# Designing a minibinder against an Asgard adenylyltransferase

An isoleucine, flanked by an arginine and a lysine, sits on a helix of our target, an adenylyltransferase/cytidyltransferase family protein from the Asgard group. Around this greasy side chain lie loops and other helices that offer charges, aromatic rings and backbone hydrogen-bonding groups.

Target sequence: MEDLTTRNKEPTHSKKKTFFVSTPPPKKTTKKRILVFGTFDIIHPAHLRFLYEAHKSIEKTPHELVVVLSRDSSIQRIKGHSPVFNEEQRLKVMSCLRLVDYARLGNEGKDYFQVILEVKPDVIVLGYDQLAEPQPLLDFINKHNLSIRLLRLPKYESGDLTSSSEVREKVLEIINNSSKRGHTLPKQEK

Starting minibinder, 64 residues: DDDLDEDEKFILAFLTDQVKGYLEAEGLADEPTYENIYDYFKKHQDFSEKQAKKYAKRVLKKLQ

Modelled complex:
Amino acid sequence: MEDLTTRNKEPTHSKKKTFFVSTPPPKKTTKKRILVFGTFDIIHPAHLRFLYEAHKSIEKTPHELVVVLSRDSSIQRIKGHSPVFNEEQRLKVMSCLRLVDYARLGNEGKDYFQVILEVKPDVIVLGYDQLAEPQPLLDFINKHNLSIRLLRLPKYESGDLTSSSEVREKVLEIINNSSKRGHTLPKQEK
Amino acid sequence: DDDLDEDEKFILAFLTDQVKGYLEAEGLADEPTYENIYDYFKKHQDFSEKQAKKYAKRVLKKLQ
Repeated sequence: MEDLTTRNKEPTHSKKKTFFVSTPPPKKTTKKRILVFGTFDIIHPAHLRFLYEAHKSIEKTPHELVVVLSRDSSIQRIKGHSPVFNEEQRLKVMSCLRLVDYARLGNEGKDYFQVILEVKPDVIVLGYDQLAEPQPLLDFINKHNLSIRLLRLPKYESGDLTSSSEVREKVLEIINNSSKRGHTLPKQEK
Repeated sequence: DDDLDEDEKFILAFLTDQVKGYLEAEGLADEPTYENIYDYFKKHQDFSEKQAKKYAKRVLKKLQ
């Protein structure tokens, strides 16, 4: 029984790599590396605006953007519900966005800083409300003698459906307006 | 209630920091209210109602 190497050997089935983000991260070249963090559940225009503006933070310098995704367990613990897409699904979606050069899951638990050593960014771009008190990160950077710039983007206004809450609320409206579904369980607060 | 476990105390400190950033960006840092913080958690951070109520109350207390 010999195997068949076909065109079906495409990396599309490297979901195992998507399912397990490999460590160490891709080899760093001469490009500047931008790191952003987020959940990126149901992708909406505000997500794309944030990624676009992160690219613009490094003007004409050759660069790449790396996304680190929140783990499902952290989302459940902090926000009190599961995301619409689990972490493997969110990883797959983010890995296919043209604006994203590389995506991976964050580390389990509170090893937040370890992922920074694995990605080796030159720039970390924060949303307007991320790490407003950056002292723990600054201490980590100093202790490890890292050369990383921290940049903060402003809060952007970008029209309707600009948060996961708004998207989820809209979906719930659609569902509740459909015909009955035998047993509708309404205990989802927005 | 003040019987938060160790993880919840850490989460509270983290969320208090996030809320400070939000309030500053909105020009509301001098006037934190339960409603502003609750809306942030519900509308911008997609918290369940239970978690938004829980942490909005506690974050407000930390900011006062």

Every structure and binding effect described here is inferred by computation, not observed in an experiment.

The binder has three helices. Helix 1 runs along the target, while the loop between helices 2 and 3 meets target K79, G80, H81 and R168. Each mutant is made from the best design so far, called the template, and compared with it. Replacements always refer to the binder.

## The binder's loop and the middle of helix 1

What happens when D46K reverses a charge in the loop? The mutant ranks lower. Binder D46 forms a salt bridge with target R168, hydrogen-bonds to target H81 and rests against target S165. Lysine would face the arginine with a like charge, which may explain why no reliable binding arrangement emerges.

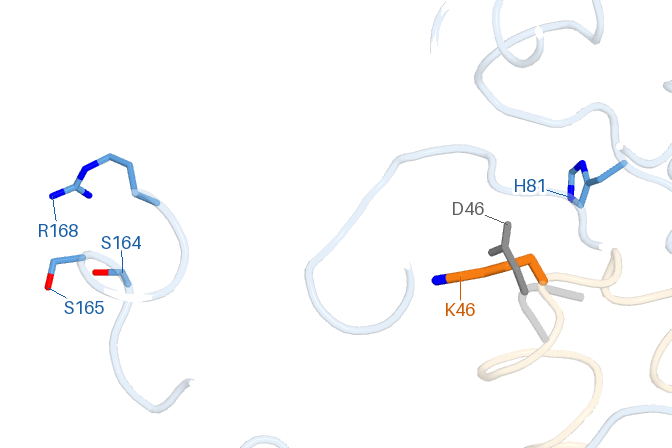
D46K near target H81, S164, S165 and R168, with the old side chain gray, the new one orange and target residues blue, as in all the close-ups. These views use one predicted model apiece and draw its polar contacts as dashes; the description keeps to bonds found in a majority of the models.

What does D17S do in helix 1? It is predicted to improve binding. Binder D17 hydrogen-bonds to the backbone of target A132 and E133, but holds its negative charge close to that glutamate. Serine keeps the bonds and probably relieves the repulsion, and binder K20 now also lies against target E133. This mutant becomes the template.

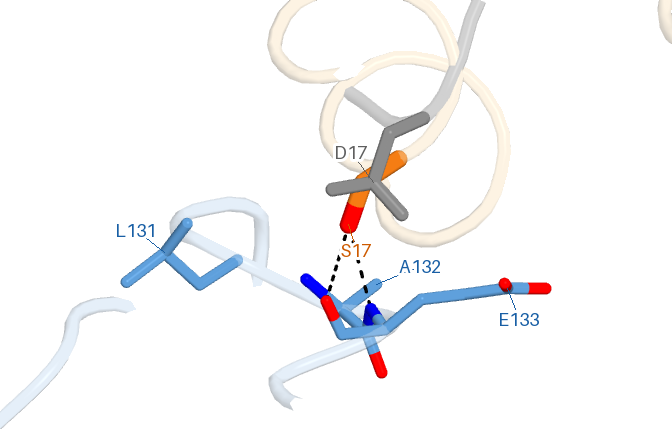
D17S beside target L131, A132 and E133.

How does F47Y, which adds a hydroxyl in the loop, fare? It ranks far lower. Binder F47 presses its ring against target I78 and K79, whereas the tyrosine mutant cannot be placed with confidence. The hydroxyl may lack room or a polar partner there.

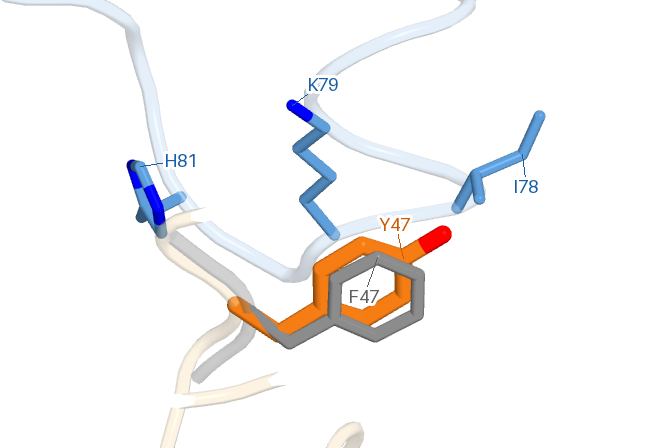
F47Y with target I78, K79 and H81.

What if D46I makes the loop more hydrophobic? The mutant is predicted to bind much worse, and its position on the target is uncertain. Isoleucine cannot replace the aspartate's salt bridge to target R168, and it probably suits the polar surroundings of target S164 and S165 poorly.

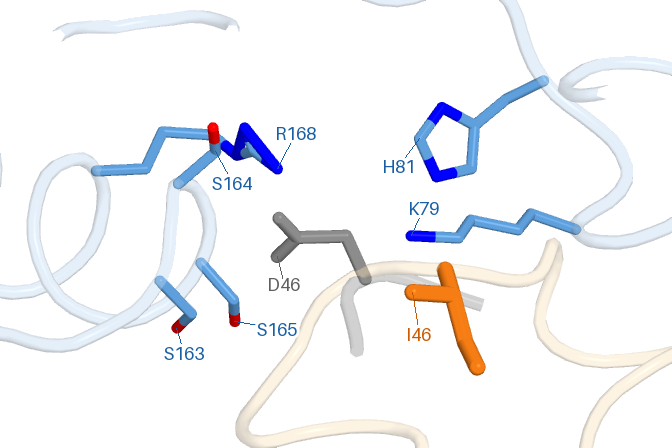
D46I, laid onto the earlier design's pose, among target K79, H81, S163, S164, S165 and R168.

How does D46K behave now that the template carries S17? It ranks far lower, again without a dependable model of the complex. The serine in helix 1 does not offset what is presumably the same problem: a positive charge where target R168 had an acidic partner.

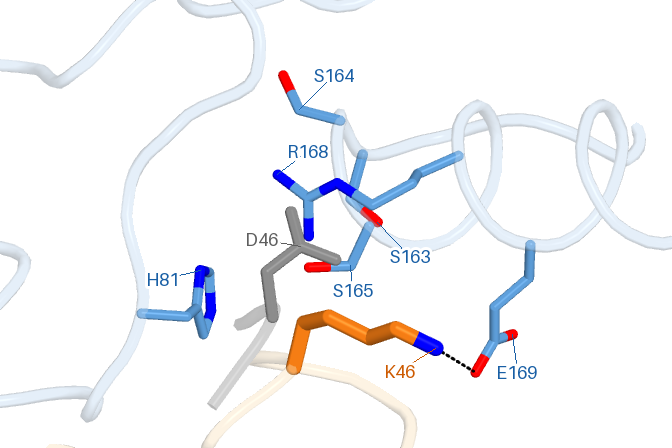
D46K near target H81, S163, S164, S165, R168 and E169.

## Along helix 1

What comes of adding two hydroxyls with F10Y/G21S? The pair is predicted to impair binding. Binder F10 lies against target Y112 in this template, while Y10 finds no lasting partner. S21 goes beyond glycine's glancing contact, bonding to the backbone of target Y128 and touching A132. Binder D7 gains a salt bridge to target K110, and binder Q45 a hydrogen bond to target D129, but binder K20 loses its salt bridge to target E133. Neither replacement can be blamed individually.

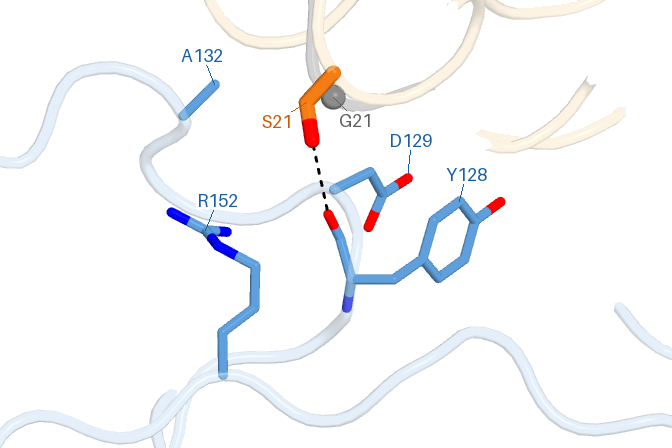
G21S with target Y128, D129, A132 and R152.

And G21H, made on its own? This mutant ranks lower and yields no trustworthy placement. Binder G21 just brushes target Y128, D129 and A132. Having no side chain may let the helix approach them closely, leaving little space for a histidine ring.

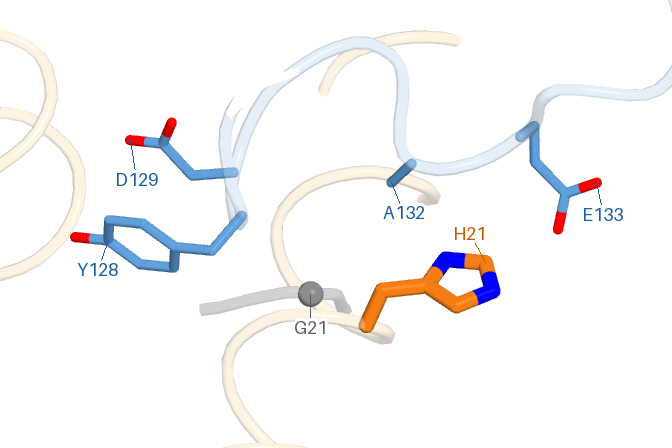
G21H with target Y128, D129, A132 and E133.

What does reversing the neighboring charge with K20D do? Binding is predicted to be much worse. Binder K20 lies along target E133 and forms a salt bridge with it. The mutant has no well-supported position, plausibly because aspartate turns that attraction into repulsion.

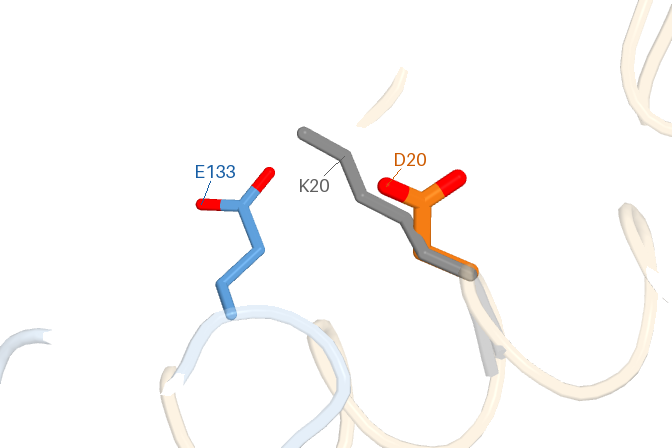
K20D, laid onto the earlier design's pose, beside target E133.

How does F10Q, trading a ring for an amide, compare? It ranks higher and becomes the template. The phenylalanine's contact with target Y112 goes, and Q10 makes no persistent contact in this model. Farther away, binder Q51 gains contact with target G80. These changes do not readily explain the result, but position 10 appears not to need a ring.

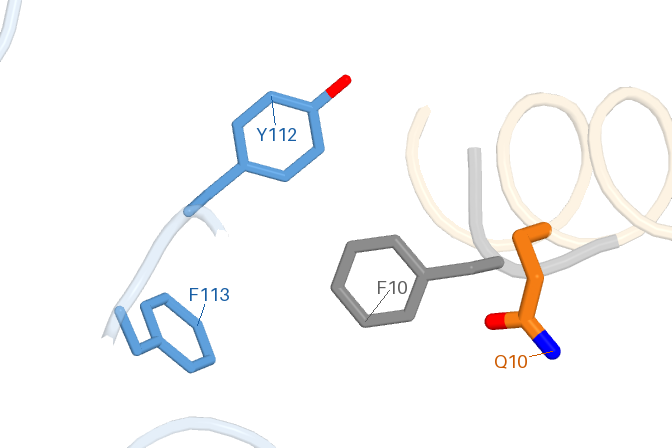
F10Q near target Y112 and F113.

## Across the three helices

What follows when A13Y/Q51N alters helices 1 and 3 together? The mutant is predicted to bind better, and both replacements enter the template. Binder A13 has no regular partner, whereas Y13 reaches target P136; aromatic rings often stack well on proline. The shorter N51 keeps glutamine's hydrogen bond to the backbone of target I78 and its contact with K79, while giving up target R77 and G80. The new ring contact is a plausible benefit, but the two effects cannot be separated.

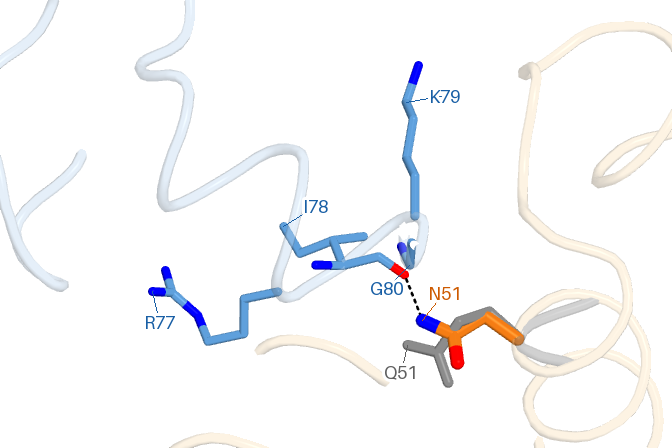
Q51N alongside target R77, I78, K79 and G80.

What about Q18M/K62R, in the same two helices? It ranks lower. Binder residue 18 only grazes target D129 as either glutamine or methionine, and residue 62 has no stable target contact in either form. Binder D46 even loses its closeness to the like-charged target D41, so the contacts leave this outcome unexplained.

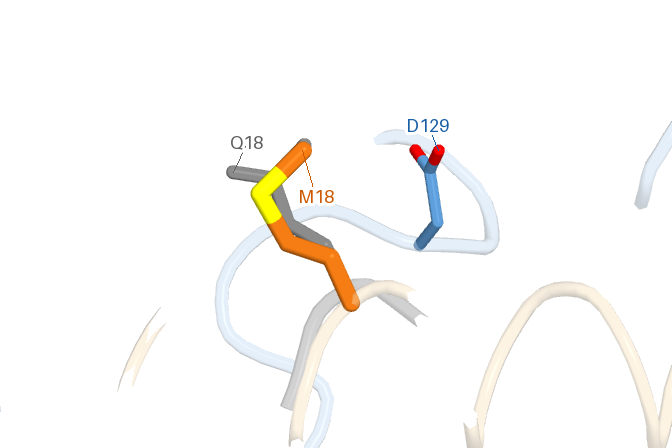
Q18M near target D129.

What is the effect of L15V/K42I, in helices 1 and 2? The mutant ranks about level with the template, which stays in place. Valine scarcely reaches target I78, against which binder L15 rests. I42 loses the backbone hydrogen bond from binder K42 to target S165, and binder S17 no longer nestles against target E133. These contacts seem dispensable here, unless something else offsets their loss.

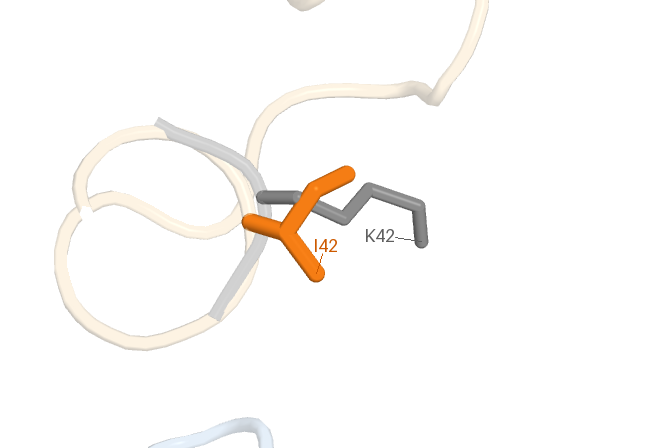
K42I, with no target residue close enough to be drawn.

What happens when Y55F removes a hydroxyl from helix 3? It is predicted to impair binding. Both rings merely skim target I78, and binder D7 gains a salt bridge with target R77. The contacts offer no clear cause; the hydroxyl might matter to the binder's own structure.

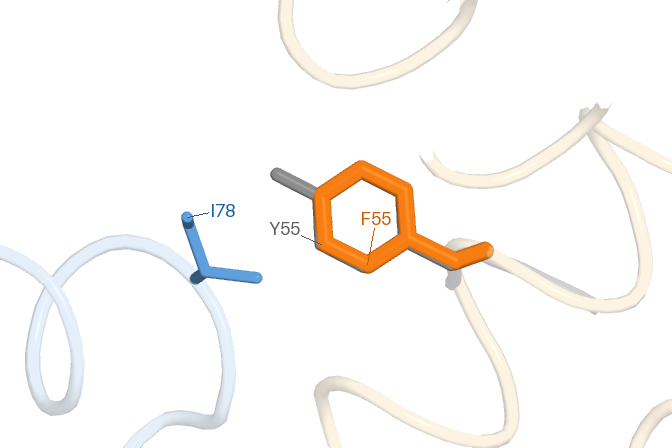
Y55F beside target I78.

How does E26Q/Y40H fare, again in helices 1 and 2? It ranks far lower. Binder E26 forms a salt bridge with target K155, which neutral Q26 hardly touches. Binder Y40 hydrogen-bonds to target D129, while the shorter H40 has no consistent contact.

The changes spread: binder Y13 and S17 gain contact with target L131, but binder Y22 leaves target Y128 and binder K42 loses its bond to target S165. Removing the two polar links probably loosens this region, though their separate costs are unknown.

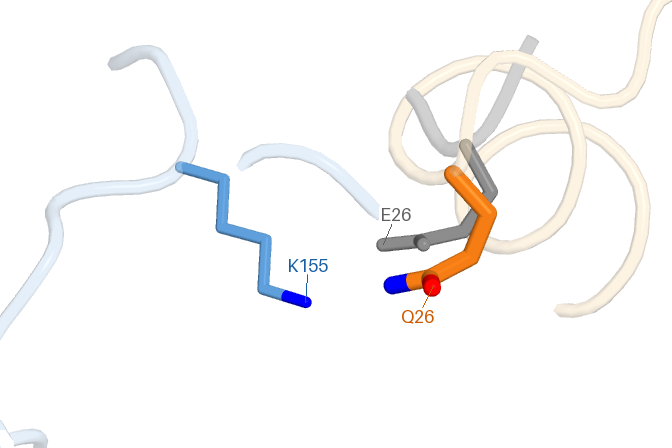
E26Q beside target K155.

## The loop and the helices around it

What does a tryptophan do in the loop, as in Q45W? The mutant is predicted to bind much worse and has no convincing placement. Binder Q45 hydrogen-bonds to target K79 through its backbone. Tryptophan has the same backbone atoms, so its bulk may be disturbing how the loop sits.

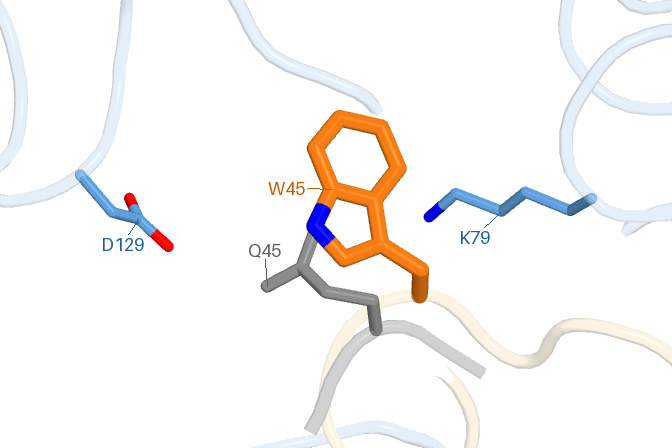
Q45W, laid onto the earlier design's pose, near target K79 and D129.

Back in helix 1, how does G21I compare? It ranks far lower. Isoleucine presses on target Y128, D129 and A132, which glycine only brushes, and binder Q45 and S48 gain contacts with target D129 and H81, respectively. Yet binder Y13 loses target P136, binder F14 loses target L131, and binder S17 loses its bond to the backbone of target A132. The side chain seems to wedge the helix out of place, consistent with the serine and histidine mutants at this position.

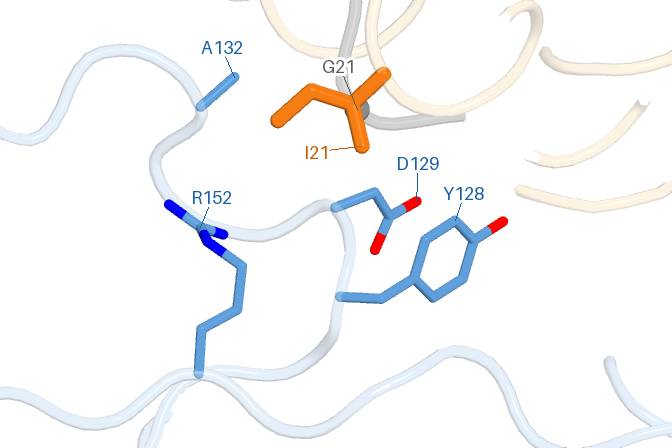
G21I with target Y128, D129, A132 and R152.

What results from D46Q/Y55M, in the loop and helix 3? The pair is predicted to impair binding greatly, and the complex cannot be modelled with confidence. Glutamine can hydrogen-bond, as binder D46 does here with target S165, but lacks the charge to pair with target R168. Methionine replaces the ring that skims target I78. Other replacements at each position also rank lower, so either could contribute.

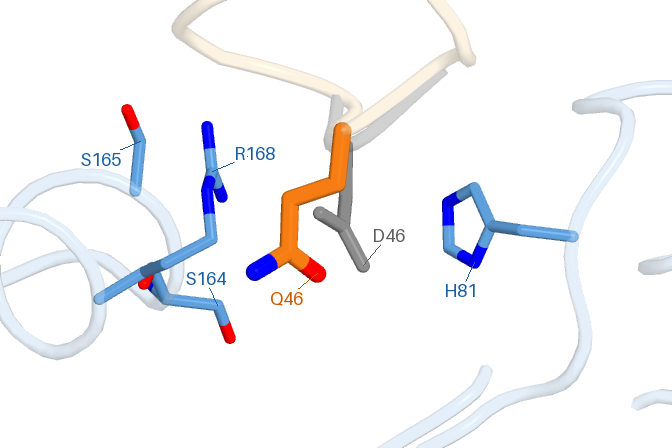
D46Q among target H81, S164, S165 and R168.

What if N51L swaps an amide for a hydrophobic group of similar size? The mutant ranks lower. Leucine lies against target K79 and G80 but cannot make asparagine's hydrogen bond to the backbone of target I78, which is the likely cost. Binder I11 also loses target R77, while binder D7 gains a salt bridge to that arginine and binder D46 settles against target H81.

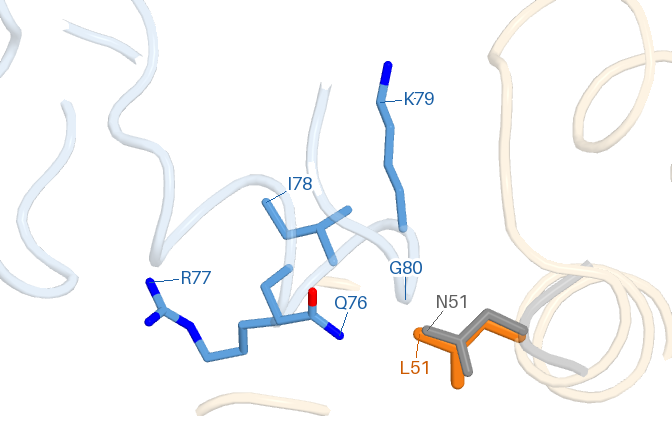
N51L alongside target Q76, R77, I78, K79 and G80.

## The complete interface

The best design carries F10Q/A13Y/D17S/Q51N. It ranks far higher than the starting design, and its interface is predicted with confidence. In this model, binder Q10 does rest against target Y112.

Final sequence: DDDLDEDEKQILYFLTSQVKGYLEAEGLADEPTYENIYDYFKKHQDFSEKNAKKYAKRVLKKLQ

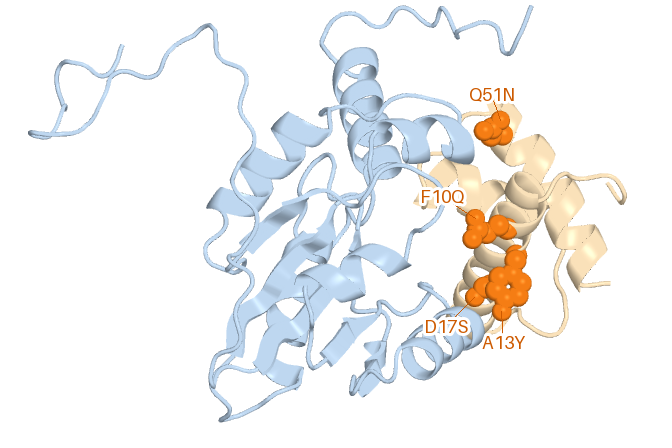
The whole final complex, with the target pale blue, the binder pale orange and the side chains that differ from the start shown as orange spheres.

In the binder's loop, the predictions favor aspartate at 46, facing target R168, and phenylalanine at 47, against target I78 and K79. Every mutant that changes either ranks lower. Beside them, glutamine is preferred to tryptophan at 45, and position 51 favors an amide that can bond to the target backbone. Tyrosine is preferred to phenylalanine at 55, for unclear reasons.

Along helix 1, the predictions favor a small, neutral hydrogen-bond donor at 17 and lysine at 20, both meeting target E133, with glycine at 21. Glutamine suits position 10, and Y13, supported only together with N51, joins binder F14 against target P136. Binder E26 and Y40, tested only as a pair, are worth keeping for their links to target K155 and D129.

The predictions argue against negative charge near target E133, loss of the acid facing target R168, an added hydroxyl at 47, and bulk at 21 or 45. A new contact is not enough to make a design rank higher, especially when it displaces those already in place.